The target is formylmethanofuran dehydrogenase subunit C from Planctomycetia.

Target sequence: MTGGTILVDGNAGNETGCTMRRGLIAIGGSAGDMVGFNMIAGTVFVFGECGIRPGAGMRRGTLGLLGPNPPQLLPTFRYASTYQPQVVRLMLRTLRDKGLRLDESLFDAEFDLYHGDLVALGKGEVLFRHSVAV

Starting binder sequence: MSKVKLEGKNIEIEFDLDGDSYKVYKGTKSEFTVVFEKDGKETRIFVSLLSKKDESMIRNLRKIVRSQKENGWKILKVKEN

Structure prediction before any mutation:
């Protein structure tokens, strides 16, 4: 089930992606607090900064919080791995093709994967860009 | 209070120009761009494949559009893609 797509050049507010069941939301700029609040599934990317408590209550789905200053996650998220997922690269290419201005270094970046929210189902994924030393 | 209306194959979308509400009528597919203006600058929201059955995405679109208004942006136009 693919669902709809919403691509925002600029910024979004609080609770972006709240209760999503499917589809893609991509924010070229920054988002507010509680990105992905109670997300059931689907995908949200934020390429700028975002606020506190991303992923609170999420069950499944993916939050790509790929800005330069990733927020601190709730203690109910657990680090899983650092890797370069092929699926994320394909999605980034699609977003660029649709007109989002993306940092090109993201296409070769590694991402830190966390699973949560453990107070809910705990099958959600949060991705941060892995710190690039140089 | 004005409304901007976009019609597609199985879809009619109607926005309040202040961004407080919209309706998505019938259909499983819609592609359009909402263009906002503030102080001579533009920003855009591209929407694809939105269905009235996808209530969470519709609520998210509404919140995102409202967020633009809260930050001083106004809808300039809605374009078919």
């Amino acid at each position: 089930m693919t669902g709809g797509t919403i691509l925002v050049d600029g910024n979004a507010g609080n609770e972006t992606g709240c209760t999503m069941r499917r589809g893609l939301i991509a924010i070229g700029g920054s988002a507010g607090d509680m990105v992905g609040f109670n997300m059931i599934a689907g995908t949200v990317f934020v390429f700028g900064e975002c606020g506190i408590r991303p992923g609170a209550g999420m069950r499944r789905g993916t939050l790509g919080l790929l800005g330069p200053n990733p927020p601190q996650l709730l203690p109910t998220f657990r680090y899983a791995s650092t890797y370069q997922p092929q699926v994320v690269r394909l999605m980034l290419r699609t977003l660029r093709d649709k007109g989002l201005r993306l940092d090109e270094s993201l296409f070769d970046a590694e991402f830190d994967l966390y699973h949560g929210d453990l107070v809910a189902l705990g099958k959600g994924e949060v991705l941060f860009r892995h710190s690039v030393a140089v | 209070m004005s409304k901007v209306k976009l019609e597609g194959k199985n879809i009619e979308i109607e926005f309040d120009l202040d961004g407080d509400s919209y309706k998505v009528y019938k259909g499983t597919k819609s592609e359009f761009t909402v263009v906002f203006e503030k102080d001579g600058k533009e920003t855009r929201i591209f929407v694809s494949l939105l269905s009235k059955k996808d209530e969470s995405m519709i609520r998210n679109l509404r919140k995102i559009v409202r967020s633009q208004k809260e930050n001083g942006w106004k809808i300039l136009k809605v374009k078919e893609n």

All structures and binding outcomes described here are computed predictions, not measurements.

## Design 1

The binder replacements E12D, V35I, V65I and N71A affect residues with no consistent target contact. The set is predicted to be neutral, and the starting binder remains the parent sequence. The new side chains also stay clear of the target, although binder R44 gains a hydrogen bond to the backbone of target K98.

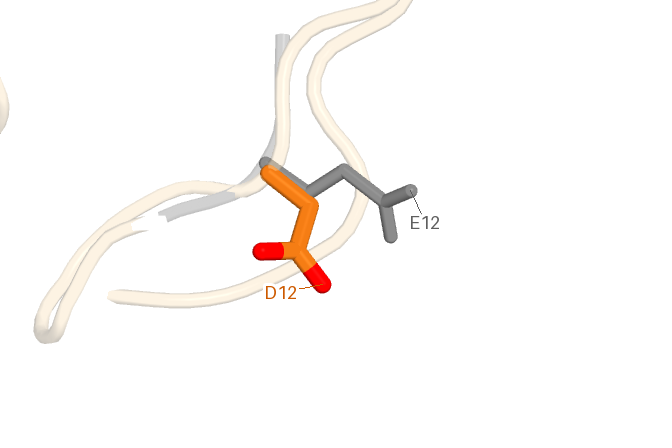
E12D, with no target residue close enough to draw; close-ups show old side chains in gray, new ones in orange and target residues in blue. Here and below, any dashes link polar atoms that lie close in one sampled model; the text follows the consensus of the predictions, so the two can differ.

## Design 2

R59Y and L61F alter the binder's helix, where R59 hydrogen-bonds to target T19 and L61 rests against target I6. The modelled interface holds level. Y59 loses the bond and F61 only grazes I6, suggesting that neither original contact is decisive.

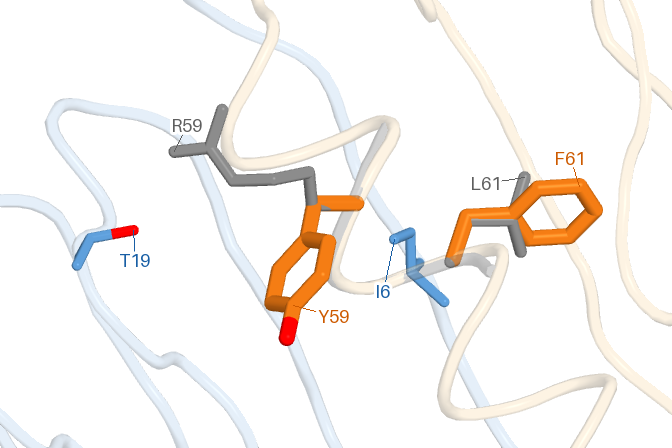
L61F and R59Y, with target I6 and T19.

## Design 3

This design combines S56D, N60Q, Q68F and, away from the interface, L76I. S56 hydrogen-bonds to the target backbone at R21, N60 at G17 and C18, and Q68 at N11. The predicted effect is neutral. D56 and Q60 preserve their bonds, while F68 trades its bond for packing against target V8 and G10, perhaps an even exchange.

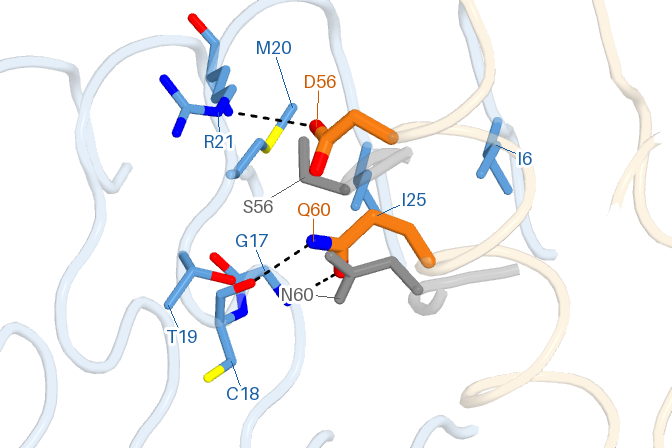
N60Q and S56D, with target G17, C18, R21 and I25.

## Design 4

R44Q and F46V lie on the binder strand that pairs with the target, backbone to backbone, at D9 and L7 respectively. The F46 ring also contacts L7. These replacements are predicted to be neutral. Valine gives up the side-chain packing, but both backbone bonds survive, which probably explains the tolerance.

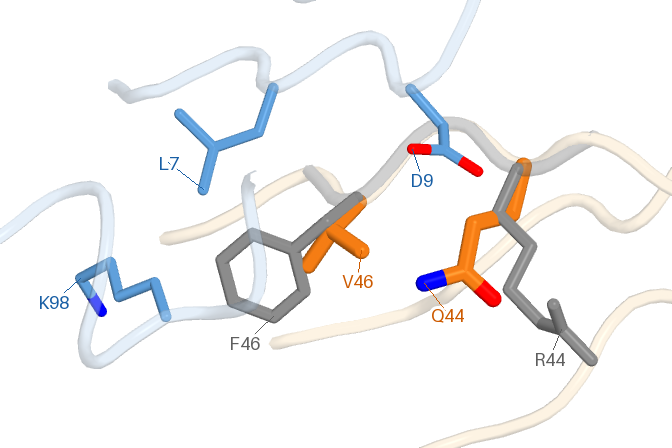
R44Q and F46V, with target L7, D9 and K98.

## Design 5

V47M changes a residue that brushes target T5, and K63L one that hydrogen-bonds to the backbone of target E15. The modelled interface is essentially unchanged. M47 remains marginal and L63 only skims E15 and C18, so the lysine's bond appears dispensable.

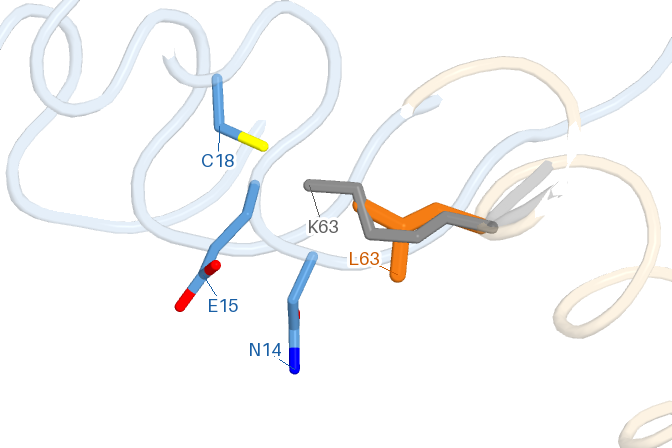
K63L, with target N14, E15 and C18.

## Design 6

I45W and M57E replace two hydrophobic residues: I45 meets target V8, and M57 nestles among target G4, T5, I6, M20 and I25. The modelled interface deteriorates sharply. W45 still reaches V8, but E57 keeps only G4, hydrogen-bonding to its backbone. A carboxylate is probably a poor fit for this nonpolar patch, though the bulky tryptophan may share the blame.

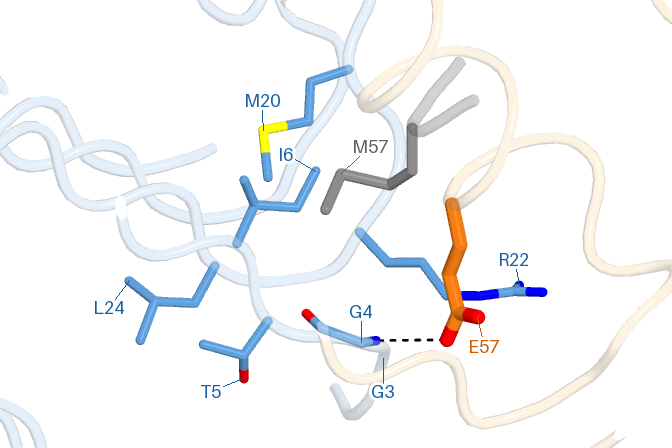
M57E, with target G4, T5, I6 and M20.

## Design 7

The replacements are T43S, I45F, L49V and K63R. T43 and K63 hydrogen-bond to the target backbone at G10 and E15, I45 contacts V8, and L49 grazes G3 and G4. The combination is predicted to be deleterious. S43 shifts its bond to target D9, V49 loses contact, and R63 lies against E15. F45 holds V8 while binder I64 loses it, so an aromatic ring at 45 may crowd this spot, as may be the case in design 6.

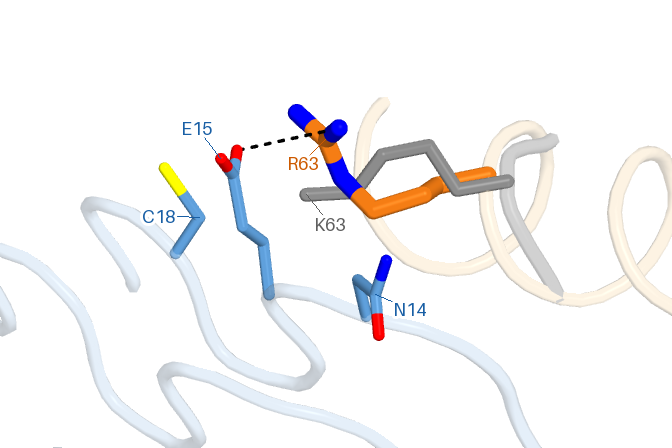
K63R, with target N14, E15 and C18.

## Design 8

R44Y and V47L return to the pairing strand, where R44 bonds to the backbone of target D9 and V47 lightly contacts target T5. The prediction is neutral. Y44 adds packing with D9 and hydrogen bonds to the target backbone at G99 and L100, and L47 reaches target I6. Extra contacts evidently need not strengthen predicted binding.

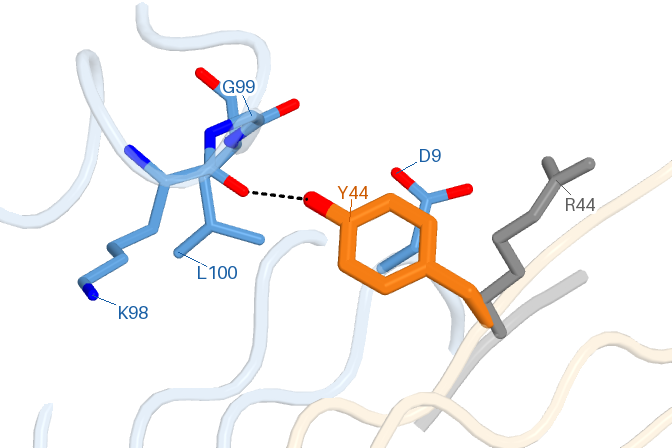
R44Y, with target D9, K98, G99 and L100.

## Design 9

D54Y replaces the salt-bridge partner of target R22, and S56D the serine bonded to the backbone of target R21. The modelled interface neither improves nor deteriorates. D56 keeps its bond, but the bridge disappears and binder K53 sits near the like-charged R22. The contacts do not explain why this is tolerated.

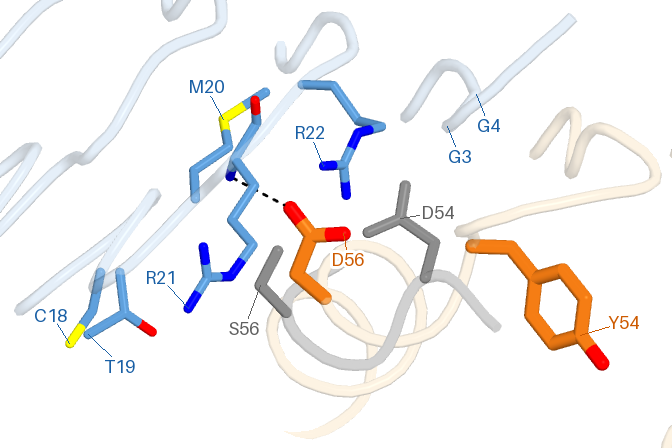
S56D and D54Y, with target G3, R21 and R22.

## Design 10

R44Y and F46N revisit the residues paired with target D9 and L7. Together they are predicted to be neutral. Y44 again reaches the backbone of target G99, and N46 loses side-chain packing with L7. As in design 4, the strand pairing persists and seems to matter more than the ring at 46.

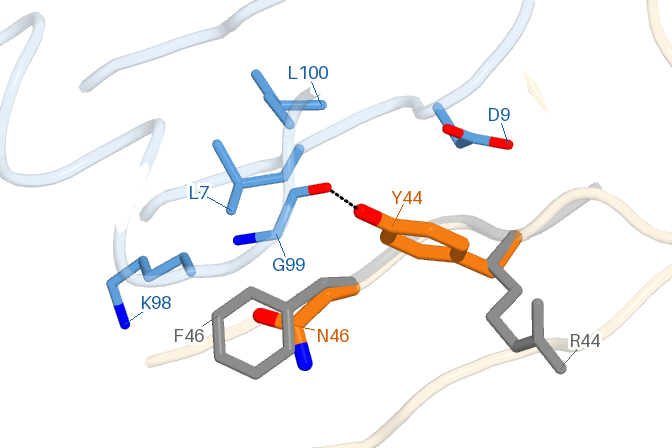
R44Y and F46N, with target L7, D9 and G99.

## Design 11

V35I, outside the interface, accompanies Q68Y, at the glutamine bonded to the backbone of target N11. The pair is predicted to be beneficial and is carried into a new parent sequence. Y68 keeps the hydrogen bond and adds packing against target V8 and N11. It is the likelier cause, since V35I also appears in neutral design 1. Tyrosine combines a ring with a polar tip, whereas the phenylalanine of design 3 offers only the ring.

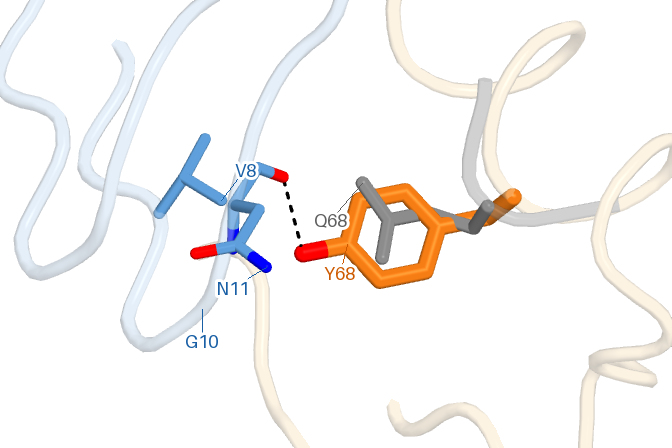
Q68Y, with target V8, G10 and N11.

## Design 12

This design makes R44E, D54L, S56F and S67A. In the new parent sequence, R44 forms a salt bridge with target D9 and bonds to the backbone of target K98. D54 pairs with target R22, S56 bonds to the R21 backbone, and S67 grazes target G13. The set is predicted to be strongly deleterious. Both salt bridges and both of those hydrogen bonds vanish, and E44 puts a negative charge beside D9. Repulsion is a plausible cause, as uncharged residues at 44 were tolerated earlier, but the losses cannot be separated.

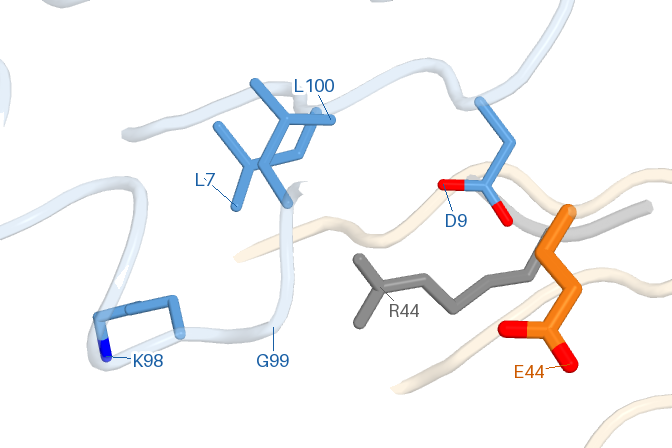
R44E, with target D9 and K98.

## Design 13

T43Y, R44I and S48T change the strand, and K63F the helix. T43 skims target D9 and G10, R44 engages D9 and K98, S48 pairs with the T5 backbone, and K63 lies against E15. The modelled interface deteriorates greatly. Y43 presses against D9 and G10, F63 shifts to target C18, and I44 and T48 show only backbone pairing. Losing the arginine's interactions may contribute, as may the two new rings.

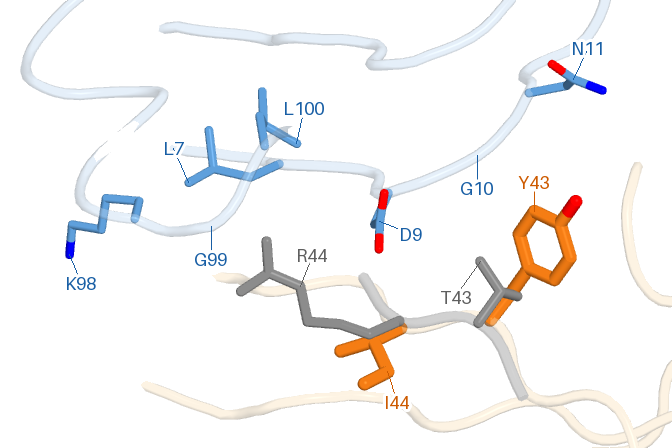
R44I and T43Y, with target D9, G10 and K98.

## Design 14

E7K, G27L and S30A involve no target-contacting residues, while L50P changes a loop residue touching target G3. The modelled interface improves, and all four pass into the parent sequence. P50 contacts both T2 and G3, and binder S51 now meets target M1. Proline may stiffen the loop against the start of the target chain, though the distant replacements could also help through the binder's fold.

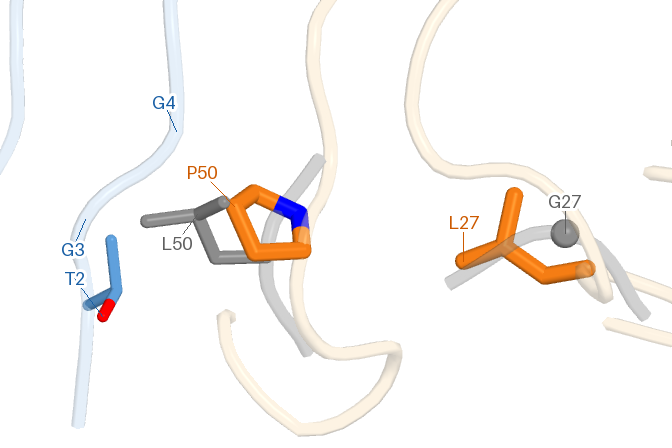
L50P and G27L, with target T2, G3 and G4.

## Design 15

F46D alters the residue paired with target L7, and S51Y the one touching target M1. The pair is predicted to be deleterious. D46 retains its L7 contacts, but Y51 leaves the target and binder P50 loses target T2. Since valine and asparagine were tolerated at 46, the likely causes are the disturbed loop or a charge beside nonpolar L7.

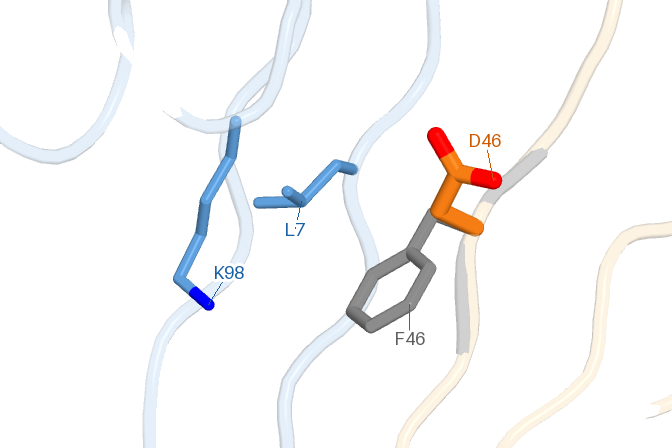
F46D, with target L7 and K98.

## Design 16

The replacements are R44M, S48P, K53L and S67L. R44 engages target D9 and K98, S48 pairs with the T5 backbone, and K53 and S67 graze M1 and G13 respectively. The modelled interface deteriorates. L53 finds target G4 and I6, and L67 finds A12, but M44 forfeits the salt bridge, P48 loses the backbone bond, and binder P50 and S51 disengage. Proline lacks an amide hydrogen, so it may unzip this end of the strand pairing.

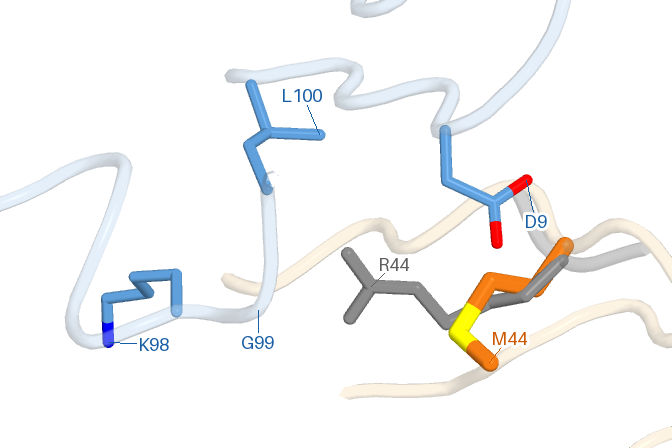
R44M, with target D9 and K98.

## What this target wants

The best binder is design 14, carrying E7K, G27L, S30A, V35I, L50P and Q68Y. Its interface is confidently modelled, and it is predicted to bind far better than the starting binder.

Final binder sequence: MSKVKLKGKNIEIEFDLDGDSYKVYKLTKAEFTVIFEKDGKETRIFVSLPSKKDESMIRNLRKIVRSYKENGWKILKVKEN

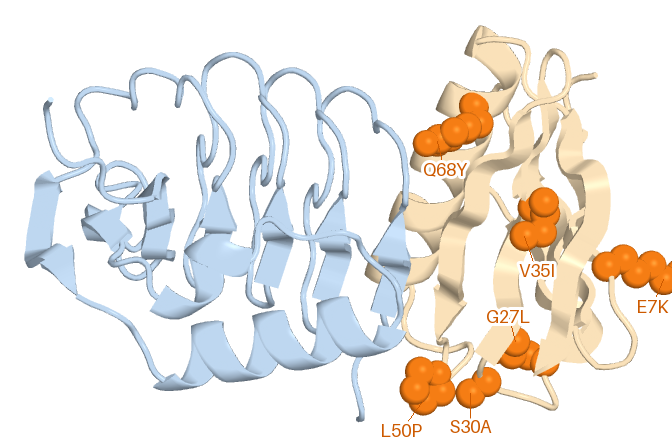
The final complex, with the target in pale blue, the binder in pale orange and side chains that differ from the start as orange spheres.

The predictions favor a binder strand whose residues 44, 46 and 48 pair with the backbone of target D9, L7 and T5. Beside it, aliphatic I45, M57, L61 and I64 together cover target I6, V8 and I25. Small or medium polar side chains at 56 and 60 bond to the target backbone at R21, G17 and C18. At the edges, the favored residues are arginine at 44 facing target D9, tyrosine at 68 against V8 and N11, and proline followed by serine at 50 and 51 against the target's first residues.

The features to avoid, all inferred from combined replacements, are negative charge at 44, 57 and possibly 46, aromatic bulk at 45 or 51, and proline at 48.